The target is a nuclear pore complex subunit from Bacteroidota, possibly a single domain of it.

Target sequence: MKPFESHEKEDSPFVIMDAENNNFMISGKSLPEDTFSFYGPILAWLKEYSANPNPKTEFNFKLIYFNTATSKSIVDILILLENIKKCGHDVIVKWHYPEDDEDIQDSGEEFANIIDIPFEQIPYEY

Starting nanobody, numbered sequentially along the chain: QVQLVESGGGLVQAEGSLRLSCLVSGDVPYIFSLGWYRQAPGKQREFVARIYSKGTTKYADSVRGRFTISKDNSKKTLYLQMGSLQPEDTAVYYCRLKNFESYWGQGTQVTVSS

Predicted starting complex, target first:
């Protein structure tokens, strides 16, 4: 399956989804002008991936901040990942947060409590 | 539209107990968490307690062991049972519903006399 990549911009995160190298990451700021146009292709890629996923998928979020519209897209991503797990493949989400950022940390806890997949909260130094 | 109405505040003596209620009305497709915050005069609003959609709870260190958050889904009501109250607990207490956005009540005054 061809990798998906989107370059980091001022208001858009870096995205890499590479099944062959088992590399899945969304990082940076997420304030896209049109959230549907930005996340729609990401969701479409993940939906195709979910038909033949890797035995184990490790999906990484490393966001420094994001808006409400992005939160809705994150939930859609998490639902797709939960469906992969329900079909018998291992899935883990790694939520990276700046160690002194309670808002990002709290968002990770909230997402972990609405989905039934393993969530790992990973602090990092800024 | 979501509306939050707090009740149960009042004046209570130190070491006393009080139970706050928050009635949630409206139609919200996702609830990430429900919580209580408080604000004393001249201070910033601070976190008190939170209950997540799966029932897990979190407490501020200052209230752990004295306060208990709970909910009754059939009554659409969030509760805060406050025990061993101290004058430092005097504040306006706010109910918060978090989904993709935050929704706040108007607050209820709690006053703890020495």
């Amino acid at each position: 399956m061809k990798p998906f990549e989107s370059h980091e911009k001022e208001d858009s995160p870096f995205v890499i989804m590479d099944a062959e190298n088992n590399n899945f990451m969304i990082s940076g700021k997420s304030l896209p002008e049109d959230t549907f146009s930005f996340y729609g292709p990401i969701l479409a890629w993940l939906k195709e991936y979910s038909a033949n996923p890797n035995p184990k998928t490790e999906f990484n979020f490393k966001l420094i901040y994001f808006n409400t519209a992005t939160s809705k897209s994150i939930v859609d991503i998490l639902i797709l990942l939960e469906n992969i797990k329900k079909c018998g493949h291992d899935v883990i989400v790694k939520w990276h947060y700046p160690e002194d950022d309670e808002d990002i940390q709290d968002s990770g806890e909230e997402f972990a409590n609405i989905i039934d997949i393993p969530f790992e909260q990973i602090p990092y130094e800024y | 539209q979501v509306q939050l109405v707090e009740s149960g505040g009042g004046l209570v003596q130190a070491e006393g107990s009080l139970r706050l209620s928050c009635l949630v009305s409206g139609d919200v497709p996702y609830i990430f968490s429900l919580g209580w915050y408080r604000q004393a005069p001249g201070k910033q609003r601070e976190f008190v307690a939170r209950i997540y959609s799966k029932g897990t709870t979190k407490y501020a260190d200052s209230v752990r062991g004295r306060f208990t958050i709970s909910k009754d889904n059939s009554k659409k009501t969030l509760y805060l049972q406050m025990g061993s109250l101290q004058p430092e607990d005097t504040a306006v207490y706010y109910c918060r519903l978090k989904n993709f956005e935050s929704y706040w009540g108007q607050g209820t005054q709690v006053t703890v006399s020495s």

All structures and effects on binding described here are inferred by computation, and none has been observed in an experiment.

Problem: What happens when the starting nanobody takes F32I in CDR1 and E101N in CDR3?

Solution: The pair is predicted to impair binding severely. Binder Phe32 originally rests against target Glu110 and Ile114, while binder Glu101 only grazes target Thr68. The edited nanobody has no reliable modelled position. Losing the broad aromatic ring is a plausible cause, but the two edits cannot be separated.

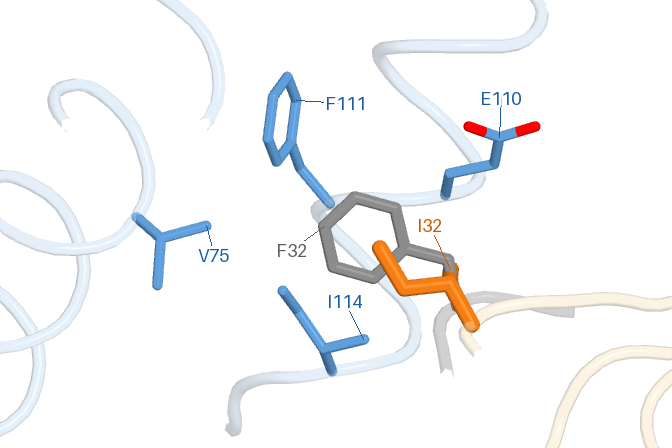
F32I beside target Val75, Glu110, Phe111 and Ile114, with the old side chain gray, the new one orange and target residues blue. These views use one predicted model apiece and draw its polar contacts as dashes; the description keeps to bonds found in a majority of the models.

Problem: How does the starting nanobody fare with S53Y and K58D, both in CDR2?

Solution: A large impairment of binding is predicted. Binder Ser53 hydrogen-bonds to the backbone of target Asn113, and binder Lys58 forms salt bridges with target Asp106 and Glu109. After the edits, no convincing complex emerges. Tyrosine may crowd the serine's site, and aspartate may be repelled by the two acids.

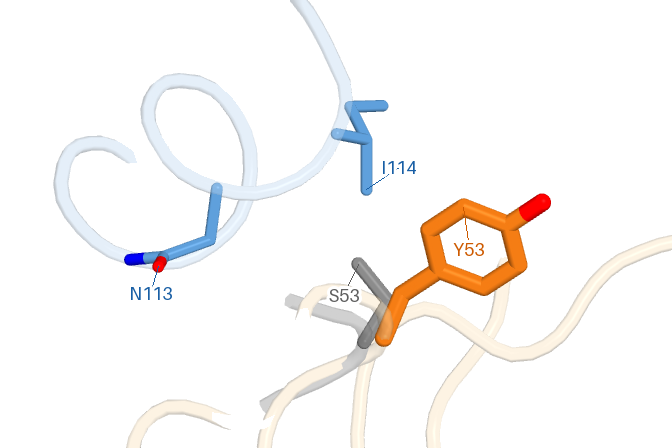
S53Y with target Asn113 and Ile114.

Problem: Does it matter which positive side chain occupies CDR2 position 50, as in R50K?

Solution: It does: lysine is predicted to improve binding, and this design becomes the running best. Like the arginine, Lys50 forms a salt bridge with target Asp106, but its neighbours rearrange. Binder Tyr52 moves its hydrogen bond from target Glu109 to Asp106, binder Tyr30 settles against target Val75, and binder Ser53 against target Asn113. Binder Thr56 gives up its hydrogen bond to Asn113, and binder Lys58 its bridge to Asp106. The smaller charged tip may leave Tyr52 room to share that aspartate.

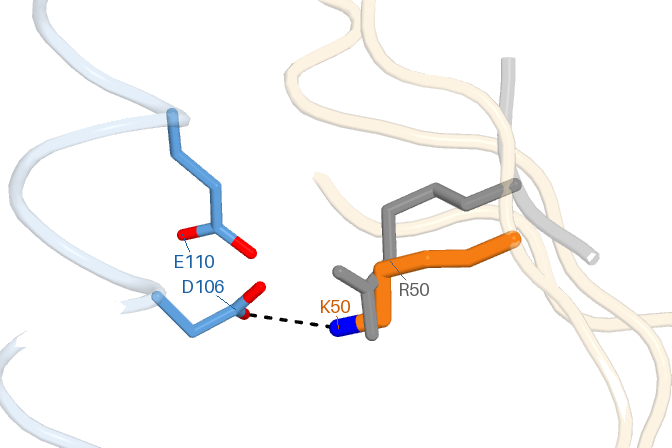
R50K with target Asp106 and Glu110.

Problem: With Lys50 carried forward, what does F32M do in CDR1?

Solution: Methionine is predicted to impair binding. It touches the same target residues as the phenylalanine: Glu110, Phe111 and Ile114. Binder Ser33 and Lys50 gain polar links to Glu110, while binder Ser53 and Lys54 lose some of their hold on target Asn113. A flexible chain probably supports this largely nonpolar site less well than a flat, rigid ring.

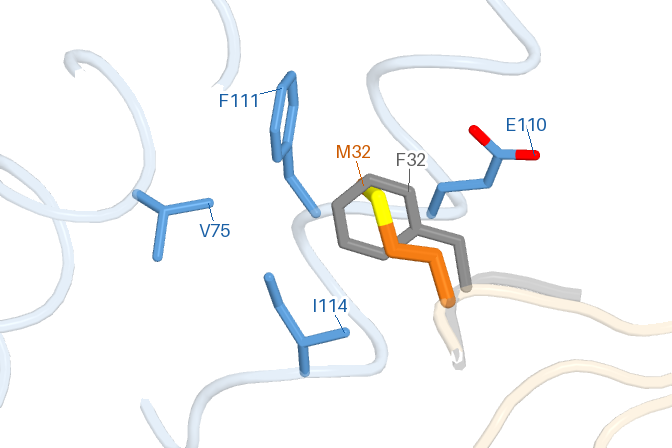
F32M with target Val75, Glu110, Phe111 and Ile114.

Problem: What follows from the CDR1 edits Y30K and S33G?

Solution: Together they are predicted to impair binding greatly. In the running best, binder Tyr30 lies on target Val75 and binder Ser33 brushes target Glu110; the new design finds no dependable placement. A charge is a poor partner for valine, and glycine may loosen the loop, so either edit could be responsible.

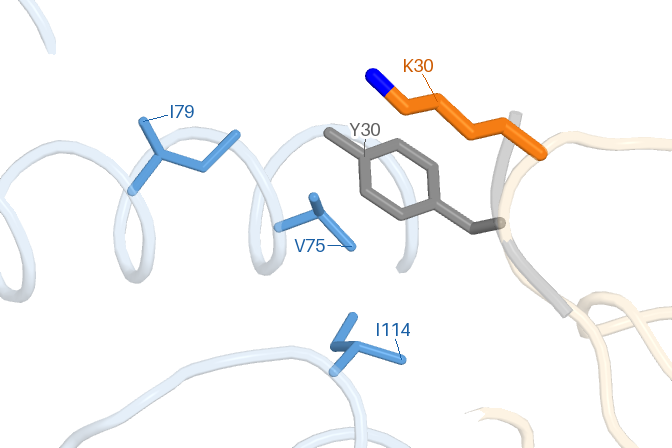
Y30K with target Val75, Ile79 and Ile114.

Problem: Suppose two tyrosines are replaced, through Y30M in CDR1 and Y52S in CDR2. What is the effect?

Solution: Predicted binding is heavily impaired, and the nanobody's position becomes uncertain. Besides Tyr30's contact with target Val75, the edits put at risk binder Tyr52's hydrogen bond to target Asp106 and its packing across target Glu109, Glu110 and Asn113. Serine keeps a hydroxyl but is probably too short for those roles, though its share of the loss is unknown.

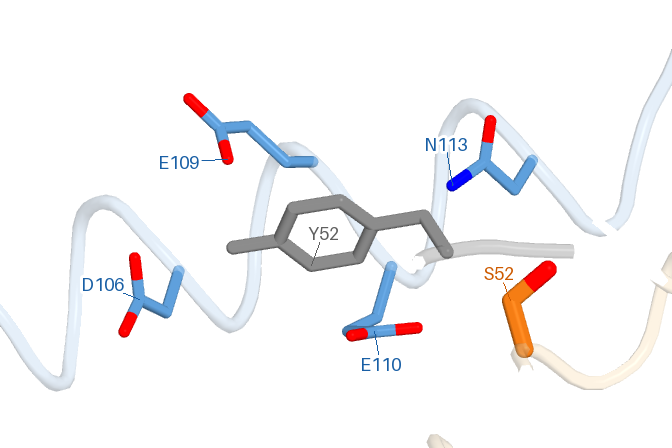
Y52S with target Asp106, Glu109, Glu110 and Asn113.

Problem: How do two aliphatic side chains fare, F32I in CDR1 and K50L in CDR2?

Solution: The prediction is that they impair binding sharply. No trustworthy arrangement of the two proteins results. Binder position 32 loses the ring that lay against target Glu110, Phe111 and Ile114, and leucine cannot replace binder Lys50's salt bridge to target Asp106. Both designs containing Ile32 lose a defined fit, but each carries another edit.

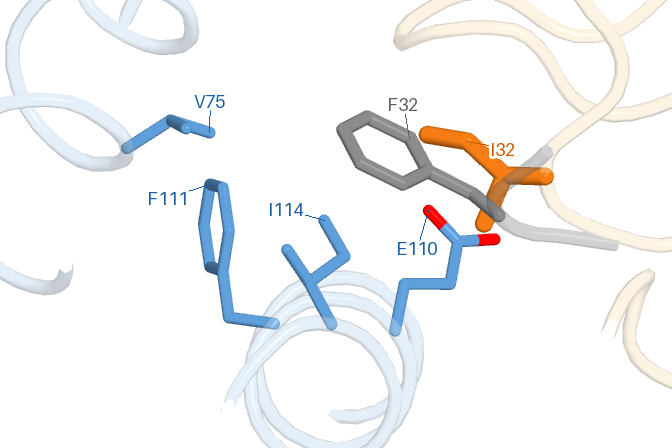
F32I with target Val75, Glu110, Phe111 and Ile114.

Problem: What does F100L, on its own, do in CDR3?

Solution: This one edit is predicted to impair binding by a wide margin. Binder Phe100 spans target Ser71, Lys72 and Val75, whereas leucine reaches only the first two. Binder Ser53 also slips off target Asn113. Being hydrophobic is apparently not enough here, and the ring's reach to Val75 may be what counts.

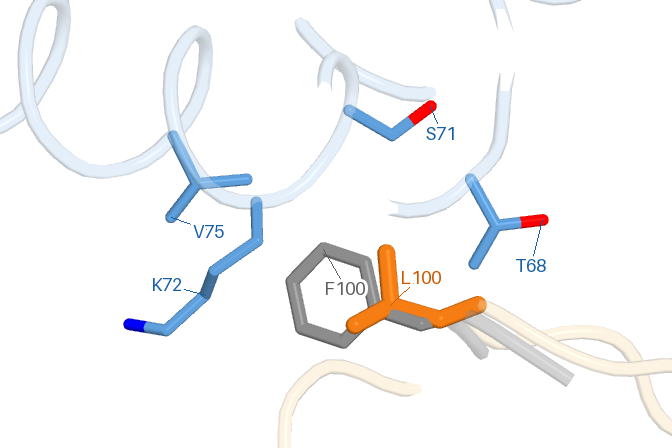
F100L with target Thr68, Ser71, Lys72 and Val75.

Problem: What comes of placing a proline at the far end of CDR2 with K58P?

Solution: Binding is predicted to be impaired. Neither Lys58 in the running best nor the proline holds a lasting target contact, so the effect seems indirect, perhaps through proline's constraint on the backbone. Three binder contacts gained with R50K disappear: Tyr30 with target Val75, Tyr52 with target Asp106, and Ser53 with target Asn113. New links from binder Ser33 and Lys50 to target Glu110 do not compensate.

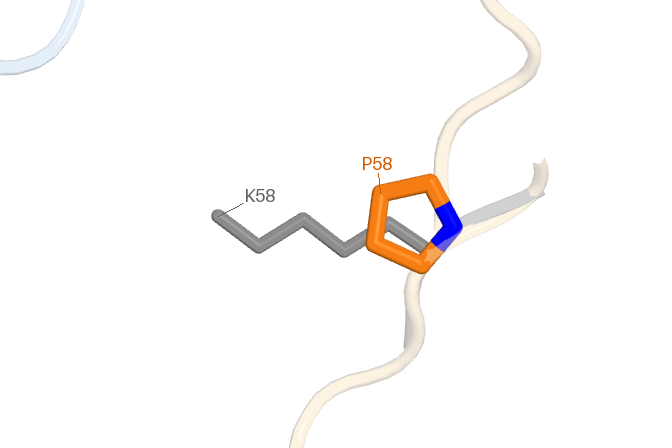
K58P, with the old binder laid onto the new pose and no target residue close enough to draw.

Problem: How does the running best respond to Y52I in CDR2?

Solution: The edit is predicted to impair binding drastically, leaving no well-defined complex. Isoleucine has neither the hydroxyl that binder Tyr52 offers target Asp106 nor the flat face it lays over target Glu109, Glu110 and Asn113. With no accompanying edit, this design points directly to the tyrosine's importance.

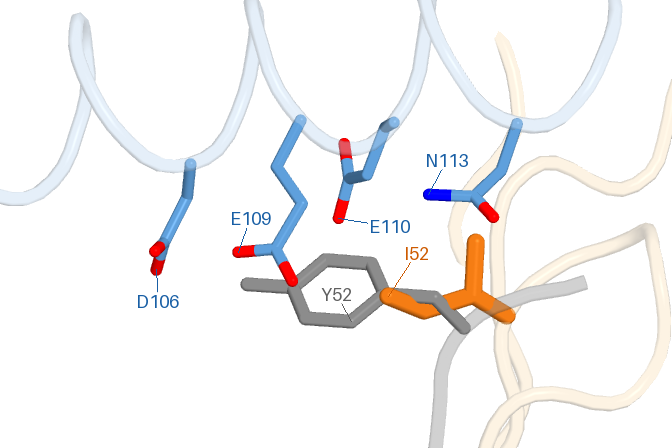
Y52I with target Asp106, Glu109, Glu110 and Asn113.

Problem: What is the result of F32Y in CDR1 together with F100G in CDR3?

Solution: The combination is predicted to impair binding strongly. Binder Tyr32 keeps the phenylalanine's contacts, adds target Val75 and hydrogen-bonds to target Ser71. Binder Gly100, however, merely skims target Thr68 and Ser71, where Phe100 covered Ser71, Lys72 and Val75. Binder Tyr30 also leaves Val75, and CDR2 loses contacts with target Asn113. Given F100L, the missing ring is the likelier cause, and Tyr32's own effect remains open.

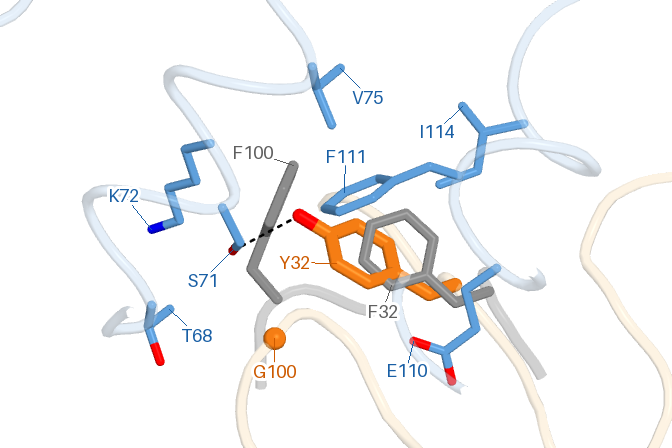
F32Y and F100G with target Thr68, Ser71, Lys72, Val75, Glu110, Phe111 and Ile114.

Problem: Where does the design stand after F32L in CDR1 and S53R in CDR2?

Solution: These edits are predicted to impair binding. Binder Leu32 retains target Glu110 and Ile114 but misses target Phe111. Binder Arg53, although much longer than serine, makes only glancing contact with target Asn113 and Ile114, where serine sat against Asn113. Binder Tyr30 shifts from target Val75 to Ile114. Poorer packing at either edited site could account for the result.

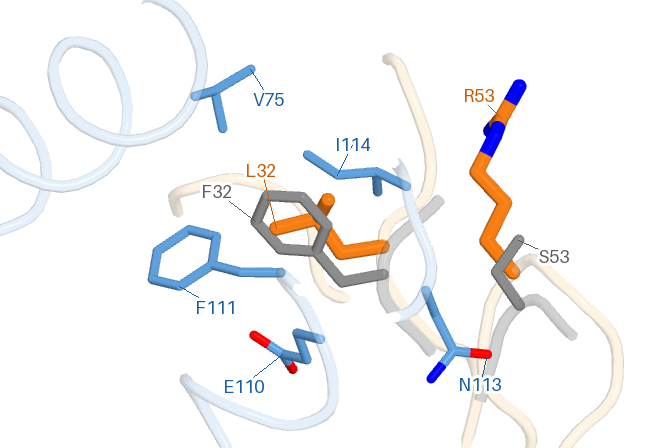
F32L and S53R with target Val75, Glu110, Phe111, Asn113 and Ile114.

Problem: What if S53R is paired instead with its CDR2 neighbour, Y52F?

Solution: A steep impairment of binding is predicted, with no credible docking. Phenylalanine keeps binder Tyr52's ring but cannot hydrogen-bond to target Asp106, and arginine replaces the serine beside target Asn113. Since Arg53 still allowed a defined complex alongside Leu32, the lost hydroxyl is a suspect, although this design does not isolate it.

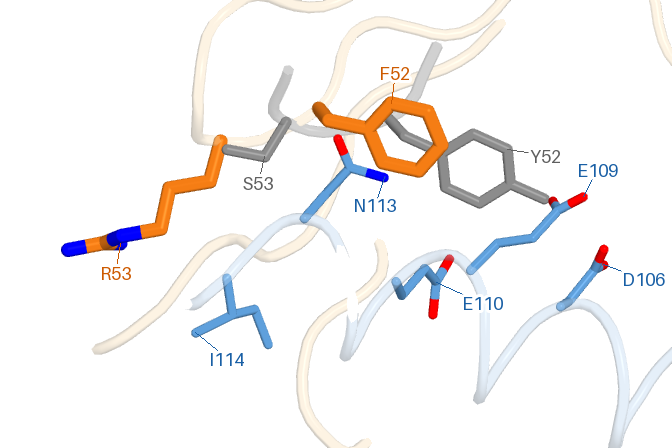
Y52F and S53R with target Asp106, Glu109, Glu110, Asn113 and Ile114.

Problem: What do S53A and T56S, each trimming a CDR2 side chain, do?

Solution: They are predicted to improve binding, and both enter the running best. Binder Ala53 sits against target Asn113 as serine did, and binder Ser56 stays in faint contact with target Glu109 and Asn113 as threonine did. The unchanged contacts do not explain the gain, and neither edit can be credited alone.

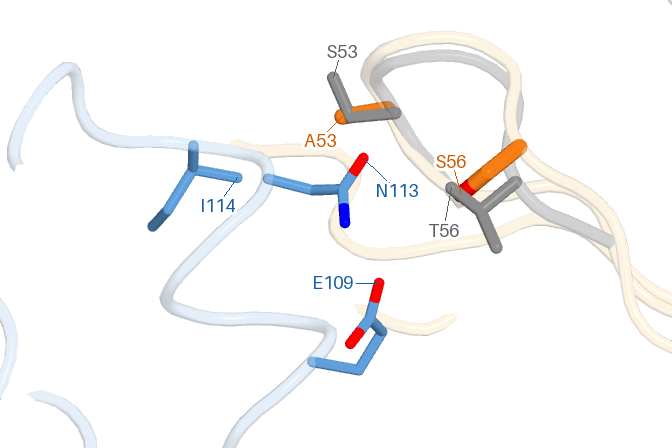
S53A and T56S with target Glu109, Asn113 and Ile114.

Problem: Starting from the design with Lys50, Ala53 and Ser56, what does K98R do in CDR3?

Solution: Arginine is predicted to impair binding. It preserves binder Lys98's salt bridge to target Glu110 and even adds packing against that residue, so the contacts offer no clear reason. Its broader tip may simply fit less comfortably.

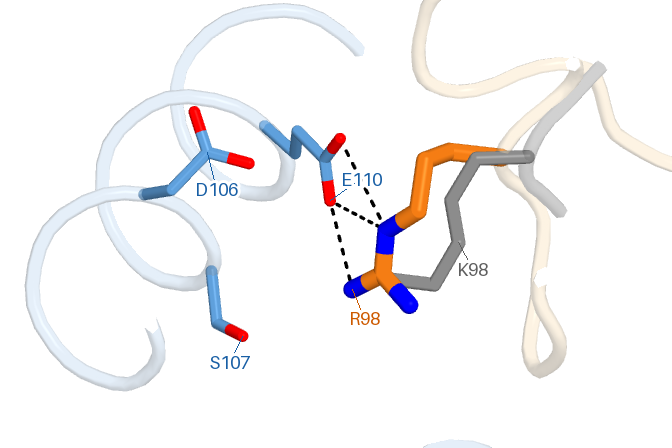
K98R with target Asp106, Ser107 and Glu110.

Problem: What happens when K50R restores the CDR2 arginine and E101S alters CDR3?

Solution: The design is predicted to have greatly impaired binding. Binder Arg50 keeps the bridge to target Asp106, and binder Ser101, like the glutamate, hardly meets target Thr68. However, binder Tyr52 loses its hydrogen bond to Asp106, and binder Ala53 leaves target Asn113. This undoes part of the rearrangement seen with R50K, which implicates arginine, though E101S may contribute.

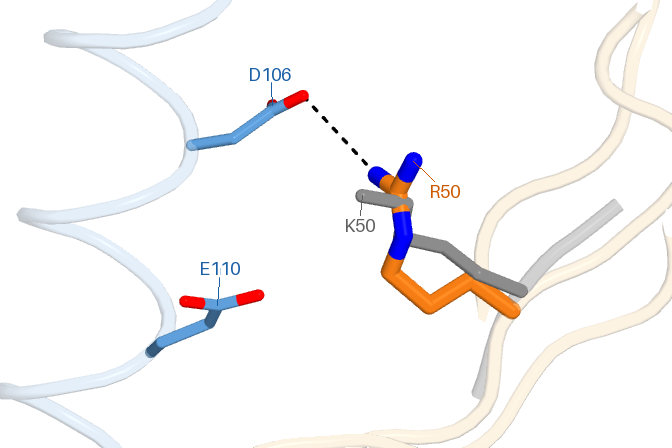
K50R with target Asp106 and Glu110.

Problem: How does the running best fare with F32L in CDR1 and A53Y in CDR2?

Solution: The two are predicted to impair binding substantially. Binder Phe32 by now reaches target Val75, Glu110, Phe111 and Ile114, of which leucine keeps only Ile114. Binder Tyr53 just brushes target Asn113, where alanine rested against it. An extra bridge from binder Lys50 to target Glu110 does not offset this. Removing bulk at one site and adding it at the other may unseat both loops.

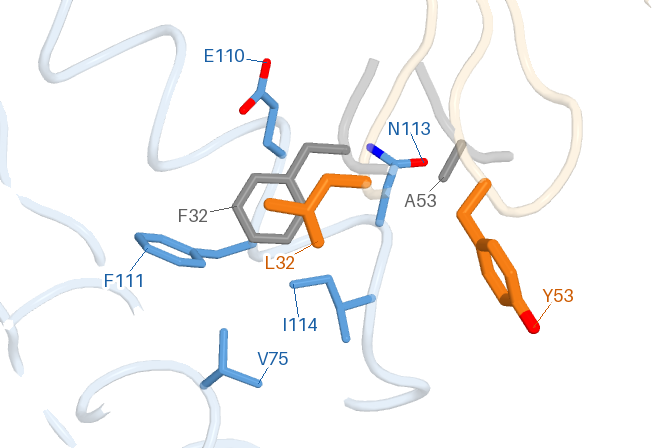
F32L and A53Y with target Val75, Glu110, Phe111, Asn113 and Ile114.

Problem: What is the effect of P29E in CDR1 and N99S in CDR3?

Solution: This pair is predicted to improve binding and joins the running best. Neither binder position has a persistent target contact before or after, so contacts cannot explain it. The edits adjoin binder Tyr30 and Phe100, and either might help its loop present that ring.

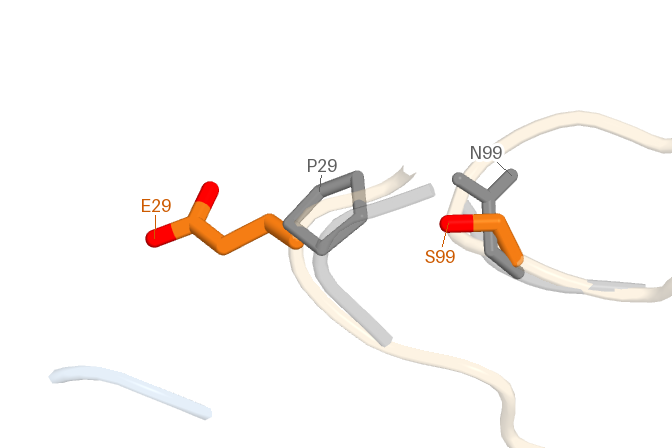
P29E and N99S, with no target residue close enough to draw.

The best design overall carries P29E, R50K, S53A, T56S and N99S. It is predicted to bind far better than the starting nanobody, through a confidently modelled interface.

Final sequence: QVQLVESGGGLVQAEGSLRLSCLVSGDVEYIFSLGWYRQAPGKQREFVAKIYAKGSTKYADSVRGRFTISKDNSKKTLYLQMGSLQPEDTAVYYCRLKSFESYWGQGTQVTVSS

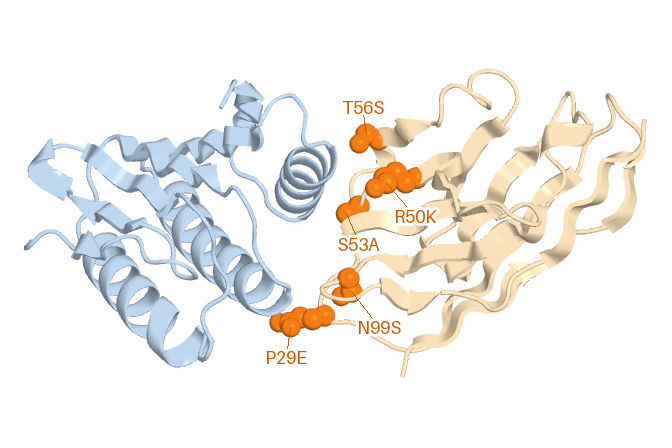
The whole final complex, with the target pale blue, the binder pale orange and side chains that differ from the start as orange spheres.

For this target, the predictions favor aromatic rings against its helical surface. Binder Phe32 covers target Val75, Glu110, Phe111 and Ile114, with binder Tyr30 also on Val75 and Ile114. Binder Phe100 covers target Ser71, Lys72 and Val75, while its backbone hydrogen-bonds to target Thr68. Binder Tyr52 packs along the stretch from target Asp106 to Asn113 and hydrogen-bonds to Asp106.

At the target's acids, the predictions favor lysine over arginine, with binder Lys50 facing Asp106 and binder Lys98 facing Glu110. A small residue at binder position 53 appears to suit target Asn113. Beside it, the unedited binder Lys54 bridges to target Asp116 and hydrogen-bonds with target Ala112, Asn113 and Ile115.

The predictions argue against aliphatic replacements at binder positions 32, 52 and 100, and against proline at 58. Bulky residues at 53 also look unfavorable, though they appear only alongside other edits. Extra polar links to target Glu110 do not appear to make up for lost packing elsewhere.